# Shaping a helical minibinder against the ribonuclease VapC

We start with a 69-residue minibinder that lays two helices against VapC, a bacterial ribonuclease. Every structure we look at, and every change in binding, comes from computation rather than experiment.

The target: MRSFFDTNVLAYMFDRDAPAKRSRARELFQAEALAGRAIVSAQVLQEFYVIVTRKFARPLEEQAAAGVATGLASLPVIANDAALVCKGIARSRCMRLSFRDAMIIEAALSGGAKTLFTEDLQHDQVIDGMRLHNPFMT

The starting binder: MSSEEIIEFLEFLRRILAQLAILFEMFMADNPDMDEDTRRYVRRRIRLIRAMLAGLDKLLEEAEEEEKR

Predicted structure:
């Protein structure tokens, strides 16, 4: 029973300007990763590095961000190959989602995730047997 | 202990070590003003943990090959 982490959820673990979300993201990630359920994709790792080095008000130094990304790469990482891209294109058109969001969904499904942790998609929607869950929703 | 049990144990140990490396990275991120000696010490610990993870990956590969024969 795998859980896929969308980029923003992982990035909150290092956002000094959002301490409540940081604490929740860390608790959730540590529990899922220790249980052997946590997965990500190559796209998530790419976006994570950009967010924590360039988008935060108080960004991480590049060496620190690279270290974290290396640590995250020890998880199962879904590759974004051509077959996945084509599935993402079809899903984006079918569901009228941004291409980015469709690619995240397809990567999570490809990895066998039953839960997608994300802030940016509709909470509790079910797509092909996978539940989309915003862990910050009260 | 069966080959399947050994593989499961090594995978669990691998998850523990991977989490420990990330915890050290979180400590670094929470303390951007730490002195250079402390930062260097923590980086050495992370490198050690990563070397242990590489060793576990090799052991897992060997155990899986023996399982297949």
């Amino acid at each position: 029973m795998r859980s896929f982490f969308d980029t923003n959820v992982l990035a909150y673990m290092f956002d000094r300007d959002a301490p409540a979300k940081r604490s929740r993201a860390r608790e959730l990630f540590q529990a899922e990763a220790l249980a052997g359920r946590a997965i990500v994709s190559a796209q998530v790792l790419q976006e994570f590095y950009v967010i924590v080095t360039r988008k935060f008000a108080r960004p991480l130094e590049e060496q620190a961000a690279a270290g974290v990304a290396t640590g995250l790469a020890s998880l199962p990482v879904i590759a974004n190959d051509a077959a996945l891209v084509c599935k993402g294109i079809a899903r984006s058109r079918c569901m009228r989602l941004s291409f980015r969001d469709a690619m995240i969904i397809e990567a999570a499904l490809s990895g066998g995730a039953k839960t997608l942790f994300t802030e940016d998609l509709q909470h509790d929607q079910v797509i092909d047997g996978m539940r989309l869950h915003n862990p910050f929703m009260t | 202990m069966s080959s399947e049990e050994i593989i499961e144990f090594l995978e669990f140990l691998r998850r523990i070590l991977a989490q420990l490396a990330i915890l050290f990275e979180m400590f670094m991120a929470d303390n951007p003003d730490m002195d250079e000696d402390t930062r260097r010490y923590v980086r050495r610990r992370i490198r050690l943990i990563r070397a242990m993870l590489a060793g576990l990956d090799k052991l897992l590969e060997e155990a899986e090959e023996e399982e297949k024969r």

The binder's first helix makes most of the contact. Its Arg14 and Arg15 hydrogen-bond to the target's backbone, its Ile22 and Met26 rest on a largely hydrophobic patch, and its Asp30 pairs with target arginines. From the second helix, Arg43 reaches target Gln63 and Arg50 reaches target Gly67 and Thr70.

Each round makes one or more swaps in the working design, the best so far, and is judged against it. Swapped residues always belong to the binder.

## Round 1: Arg14→Tyr/Ile16→Lys/Ala18→Ser

We begin in the first helix. Arg14 hydrogen-bonds to the backbone of target Ser74, while Ile16 and Ala18 only graze target Leu34 and Ser74, respectively. The result is a predicted loss.

Tyr14 now leans on Ser74 without that bond, Ser18 forms its own, and Lys16 stays marginal. We cannot assign the cost to any one swap.

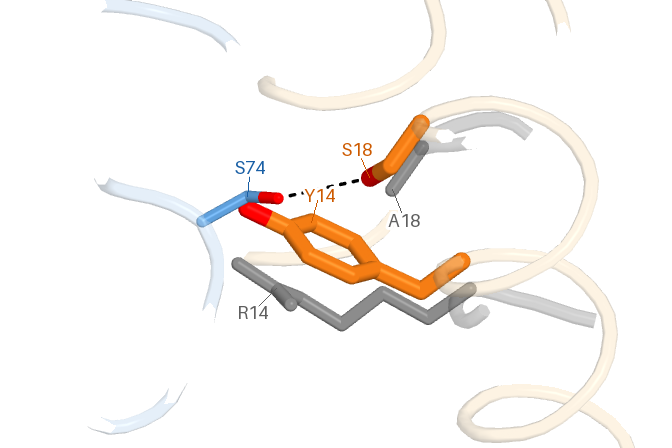
Arg14→Tyr and Ala18→Ser beside target Ser74, with old side chains in gray, new ones in orange and target residues in blue. Only one of the repeated predictions is pictured each time, with dashes for its possible hydrogen bonds; the text counts only contacts that most of the models share.

## Round 2: Arg15→Val/Ile16→Val/Gln19→Phe

Arg15 hydrogen-bonds to the backbone of target Leu34 and lies against its neighbors Ala35 and Gly36. Ile16 brushes Leu34, and Gln19 rests on target Ala33. Predicted binding holds level, so the working design stays.

Val15 contacts target Leu34 and Gly36, Val16 drops out, and Phe19 spreads over target Gln30, Ala33 and Leu34. Added hydrophobic contact may offset the missing hydrogen bond.

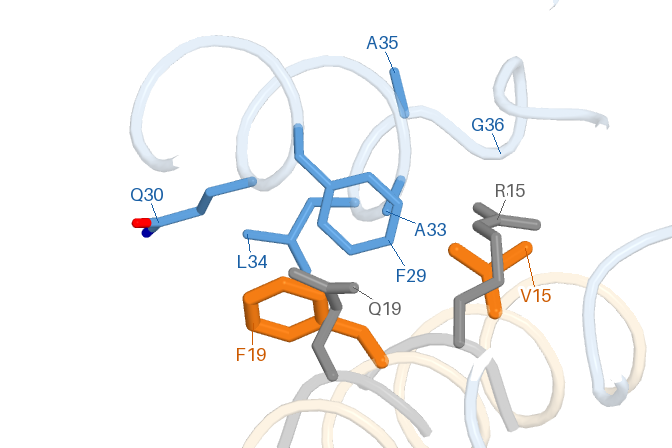
Gln19→Phe and Arg15→Val, with target Phe29, Gln30 and Ala33 through Gly36.

## Round 3: Glu25→Gly/Asp30→Ile/Pro32→Ile

Glu25 lies over target Gly67 and Val68, Asp30 forms salt bridges with target Arg22 and Arg26, and Pro32, in a loop, skims target Arg16. Here we get a large predicted loss.

The binder has no reliable placement, so we have no new contacts to read. Glycine can loosen a helix and isoleucine cannot pair with arginine; either might contribute.

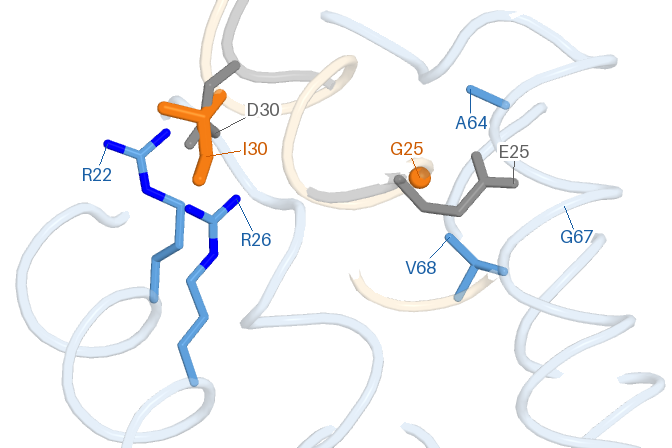
Glu25→Gly and Asp30→Ile, with target Arg22, Arg26, Ala64, Gly67 and Val68.

## Round 4: Arg15→Tyr/Gln19→Lys/Ala29→Leu

These swaps replace Arg15, bonded to target Leu34, along with Gln19 on target Ala33 and Ala29 on target Phe14. The predicted loss is again large.

Where this variant sits is uncertain. It alters both ends of the helix's footprint at once, and contacts cannot tell us which change matters.

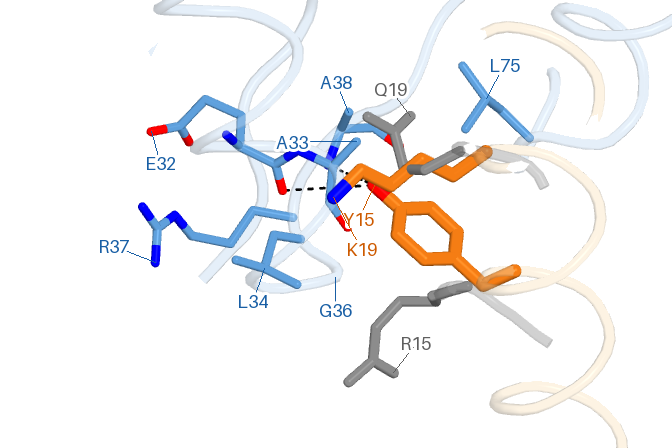
Arg15→Tyr and Gln19→Lys, with target residues including Ala33, Leu34 and Gly36.

## Round 5: Ile16→Lys/Leu23→Ile/Arg50→Thr

Ile16 and Leu23 sit at the fringe, near target Leu34 and Gln30. Arg50 hydrogen-bonds to the backbone of target Gly67 and lies against target Thr70. Together the swaps bring a predicted loss.

Lys16 settles on Leu34, Ile23 stays peripheral, and Thr50 hardly reaches Thr70. Despite fresh contacts elsewhere, binder Arg15 loses its hydrogen bond and binder Ala29 leaves target Phe14. Lys16 has now appeared in two losing rounds, though never alone.

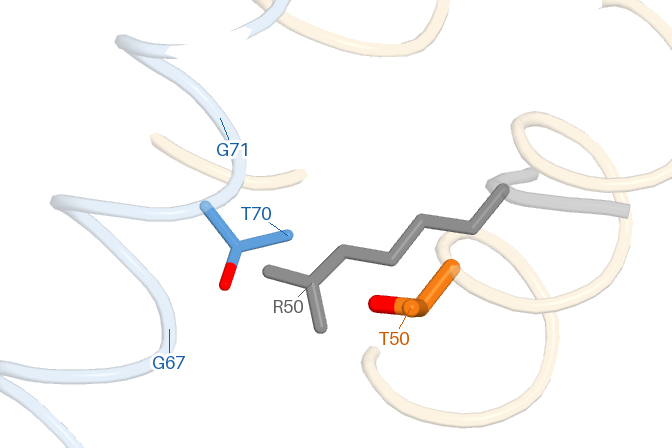
Arg50→Thr, with target Gly67, Thr70 and Gly71.

## Round 6: Leu23→Arg

Now a single swap, at a leucine that only glances off target Gln30. It comes out as a predicted loss.

Arg23 is no more engaged, but binder Asp30 loses its salt bridge to target Arg22. Extra positive charge may be unwelcome near the target's arginines.

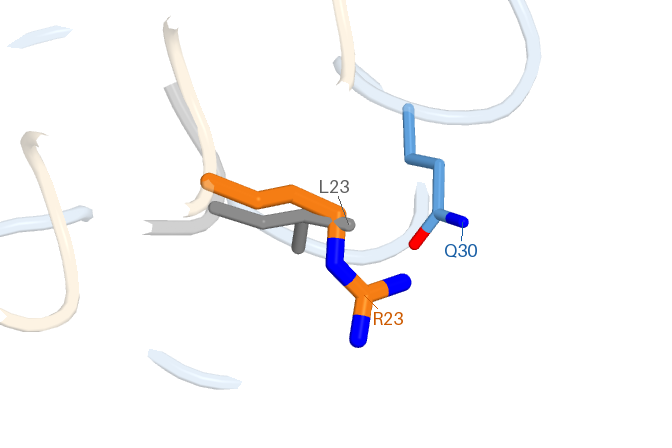
Leu23→Arg beside target Gln30.

## Round 7: Ile22→Phe

Ile22 sits mid-helix, against target Phe29 and Gly71. This time we have a predicted gain, and Phe22 enters the working design.

The ring keeps those partners and adds target Met13, Phe14, Val68 and Leu72. It probably fills a hydrophobic hollow that isoleucine leaves partly empty, with room afforded by Gly71's lack of a side chain.

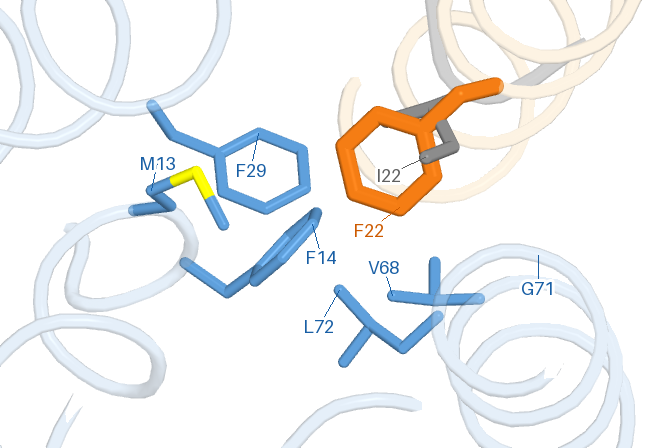
Ile22→Phe among target Met13, Phe14, Phe29, Val68, Gly71 and Leu72.

## Round 8: Glu25→His/Met26→Phe/Arg45→Gln

Glu25 covers target Gly67 and Val68, and Met26 now touches target Phe14 and Arg26. Arg45, in the second helix, has no lasting target contact. The trio yields a predicted gain, and all three swaps carry forward.

His25 keeps glutamate's partners, Gln45 stays clear, and Phe26 contacts target Met13, Phe14, Arg26 and Gln30. Binder Arg43 finds a salt bridge with target Glu61, while binder Phe22 gives up target Met13 and Val68. A ring at 26 should suit both the hydrophobic floor and the arginine beside it, but this round cannot separate the swaps.

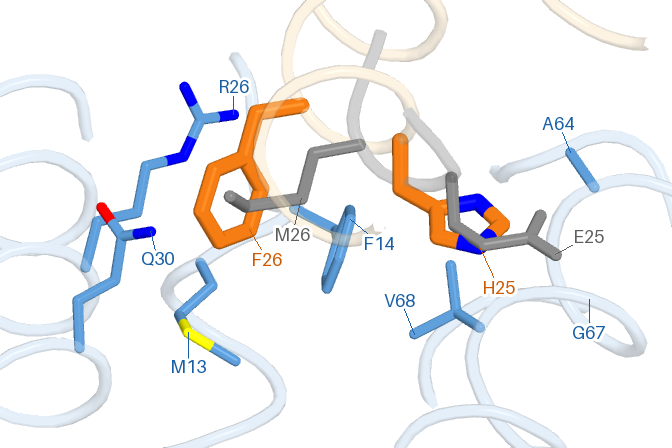
Met26→Phe and Glu25→His, with target Met13, Phe14, Arg26, Gln30, Gly67 and Val68.

## Round 9: Arg14→Tyr

We return to Arg14 and its hydrogen bond to target Ser74, this time in isolation. Predicted binding is essentially unchanged, and we keep arginine.

Tyr14 trades the bond for side-chain contact with Ser74. That suggests the loss in round 1 involved its companions, although the background has since changed.

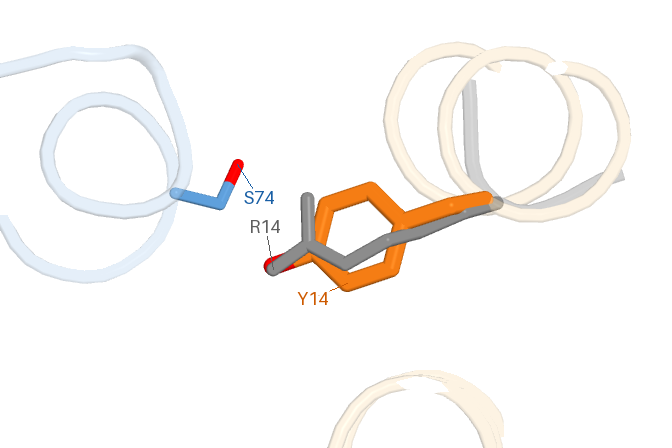
Arg14→Tyr next to target Ser74.

## Round 10: Arg15→Pro/His25→Phe/Asp30→Ser

Arg15 grips target Leu34 through Gly36, His25 covers target Gly67 and Val68, and Asp30 pairs with target Arg22 and Arg26. Replacing them gives a large predicted loss.

No dependable pose emerges. Proline tends to break helices and serine removes the negative charge, so we have at least two suspects and learn little about Phe25.

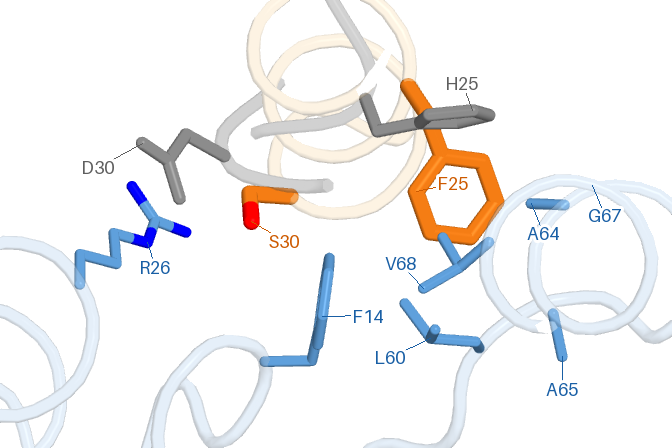
His25→Phe and Asp30→Ser laid onto the earlier design's pose, with target Phe14, Arg26, Gly67 and Val68.

## Round 11: Gln19→Tyr

In the working design, Gln19 now rests on target Leu34. Tyrosine here means a predicted loss.

The ring reaches target Phe29, Gln30 and Leu34, but its neighbors shift. Binder Phe26 leaves target Gln30, binder Arg15 lies less closely on Leu34, and binder Arg43 loses its salt bridge. Those costs may outweigh the new contacts. Bulk alone is a doubtful explanation, since Phe19 was tolerated in round 2's different setting.

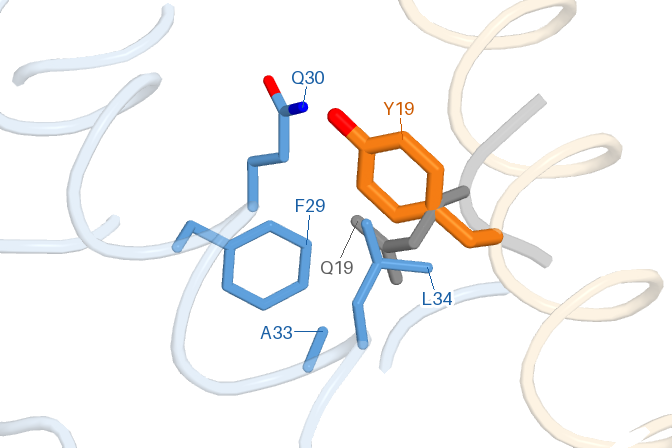
Gln19→Tyr, with target Phe29, Gln30, Ala33 and Leu34.

## Round 12: Leu23→Phe

Leu23 still just brushes target Gln30. We see neither a predicted gain nor a loss, and leucine stays.

Phe23 makes no persistent contact with the target. Presumably a ring has nothing to fill at this edge.

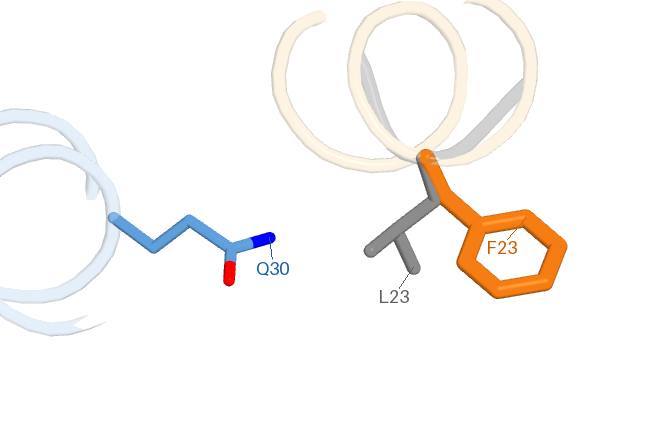
Leu23→Phe near target Gln30.

## Round 13: Arg50→His

Arg50 lies along target Gly67 and Thr70, hydrogen-bonding to the glycine's backbone. The prediction comes back about even, leaving the working design as it is.

His50 only grazes target Gly71, but binder His25 picks up a hydrogen bond to the Gly67 backbone. One residue may be covering for another.

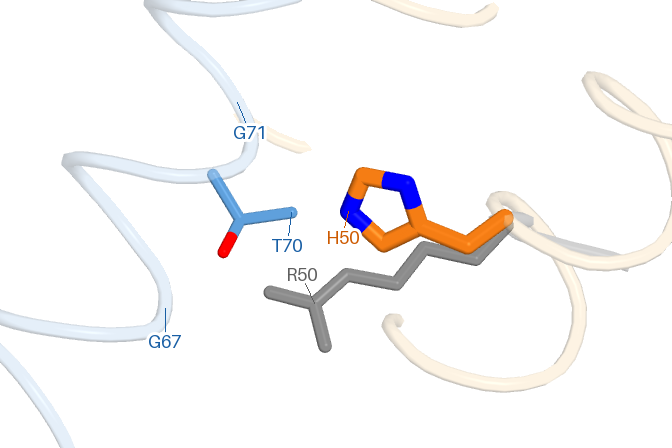
Arg50→His, with target Gly67, Thr70 and Gly71.

## Round 14: Arg15→Gly/Arg43→Gln/Arg50→Glu

Three arginines change together: Arg15 at target Leu34, Arg43 at target Glu61, and Arg50 at target Gly67. A large predicted loss follows.

All three replacements make only glancing contact, and the backbone hydrogen bonds and salt bridge go. These outer contacts may matter collectively, and glycine may also weaken the first helix.

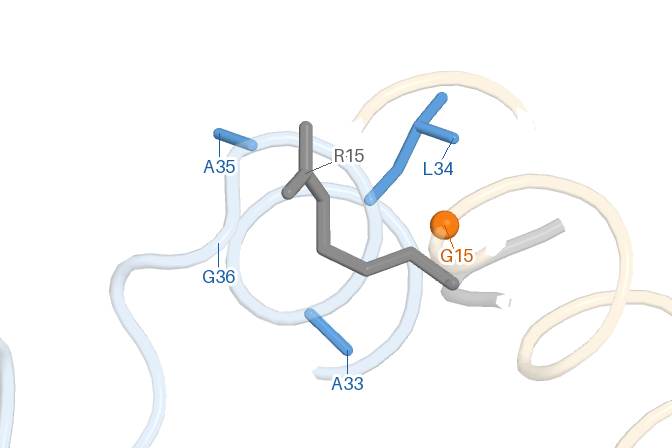
Arg15→Gly, with target Ala33, Leu34, Ala35 and Gly36.

## Round 15: Phe26→Leu

Phe26 sits among target Met13, Phe14, Arg26 and Gln30. Leucine, also hydrophobic, produces a large predicted loss.

Leu26 holds only target Phe14 and Arg26. Binder Phe22 shifts toward target Met13 and Phe14 and away from target Gly71. Because this swap stands alone, it is good evidence that the site favors the ring's size and flat shape over hydrophobicity alone.

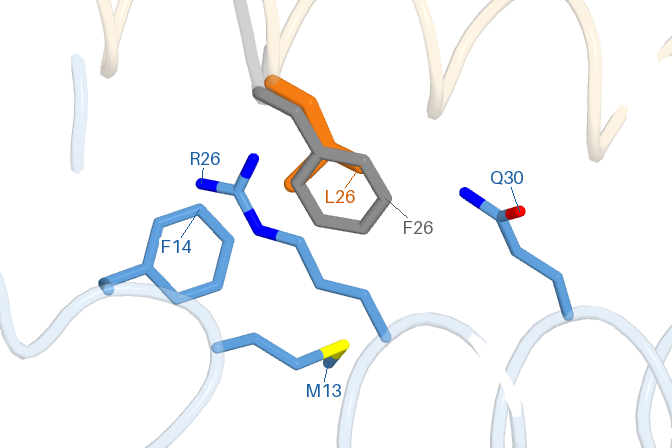
Phe26→Leu among target Met13, Phe14, Arg26 and Gln30.

## Round 16: Arg14→His

Once more we replace the arginine bonded to the backbone of target Ser74. Predicted binding hardly moves, and the swap is not kept.

His14 scarcely touches Ser74. Taken with the tyrosine result, this suggests the hydrogen bond contributes little.

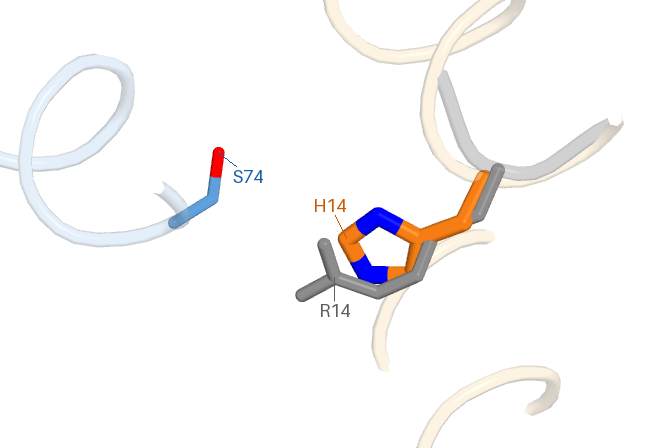
Arg14→His beside target Ser74.

## Round 17: Ala29→Phe/Arg43→Tyr/Arg69→Ser

Ala29 touches target Phe14, Arg43 pairs with target Glu61, and Arg69, at the binder's tail, has no stable contact. The predicted outcome is a draw, so nothing carries forward.

The binder's new Phe29 contacts target Phe14, Arg16, Arg22 and Leu60, with a backbone hydrogen bond to Arg16. Tyr43 rests on target Gln63, and Ser69 stays free. However, the salt bridges to target Glu61 and Arg22 disappear, possibly canceling what the ring adds.

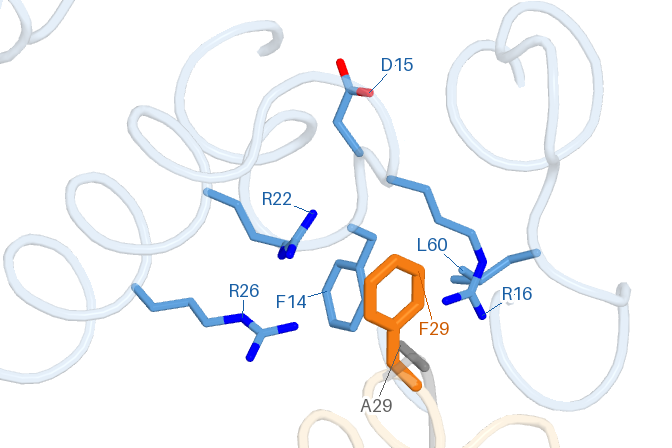
Ala29→Phe, with target Phe14, Arg16, Arg22, Arg26 and Leu60.

## Round 18: Arg14→Asn/Ala18→Lys/Phe26→Asn

Arg14 bonds to target Ser74, Ala18 grazes the same serine, and Phe26 occupies the patch around target Met13 and Phe14. This combination shows a large predicted loss.

Asn14 lets go, and Lys18 takes over the backbone bond to Ser74. Asn26 retains only target Phe14, while binder Arg43 and Arg50 lose their polar links. Given round 15, a small polar residue at 26 is the likeliest cause.

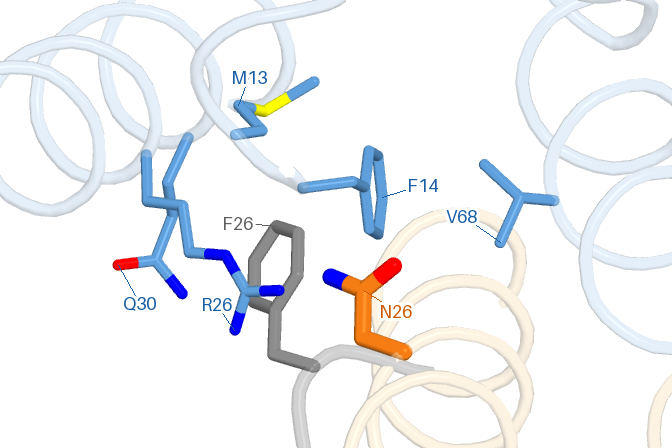
Phe26→Asn, with target Met13, Phe14, Arg26, Gln30 and Val68.

## Round 19: Phe12→Trp/Asp30→Glu/Pro32→Gln

Phe12 skims target Leu34, Asp30 bridges target Arg22 and Arg26, and Pro32 lightly touches target Arg16. What comes back is a predicted loss, and the working design stands.

Glu30 preserves the salt bridges and also lies against target Arg26. Trp12 has no regular contact, and Gln32 remains peripheral. The contacts do not explain this result.

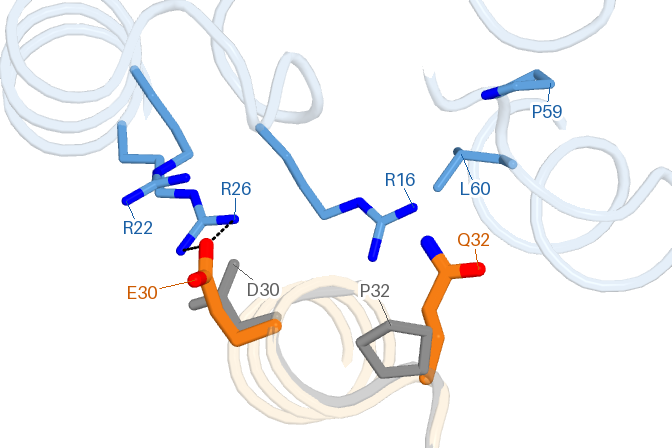
Asp30→Glu and Pro32→Gln, with target Arg16, Arg22, Arg26, Pro59 and Leu60.

## The final design and what VapC favors

The best design overall is the one from round 8, carrying Ile22→Phe/Glu25→His/Met26→Phe/Arg45→Gln. It shows a large predicted gain over the start, with a confidently modelled interface.

Its sequence: MSSEEIIEFLEFLRRILAQLAFLFHFFMADNPDMDEDTRRYVRRQIRLIRAMLAGLDKLLEEAEEEEKR

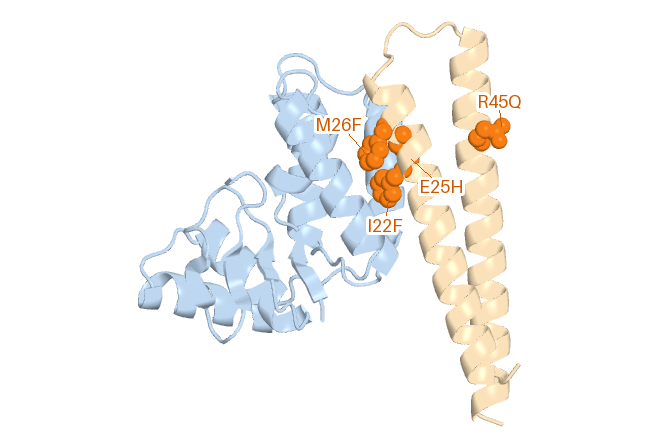
The whole final complex, with the target in pale blue, the binder in pale orange and side chains that differ from the start as orange spheres.

So what should we offer this target? Above all, the predictions favor phenylalanines at binder positions 22 and 26, one helical turn apart. The first sits against target Phe29, Gly71 and Leu72, and the second against target Met13, Phe14, Arg26 and Gln30. Each is supported by a single-swap comparison. Histidine at binder position 25 fits over target Gly67 and Val68, though its own contribution is untested.

Around that core, the predictions favor keeping aspartate at binder position 30, facing target Arg22 and Arg26. Both variants without an acid there lack a reliable pose, although each carries other swaps. The binder's Arg15, Arg43 and Arg50 seem useful as a group, even though each can be replaced in some setting without predicted loss. Binder position 14 is comparatively forgiving.

The predictions argue against leucine or a small polar residue at 26, arginine at 23 and tyrosine at 19, and more tentatively against glycine or proline within the first helix. Added bulk is favored where it fills the target's central hydrophobic patch, and at the edges it shows no predicted benefit.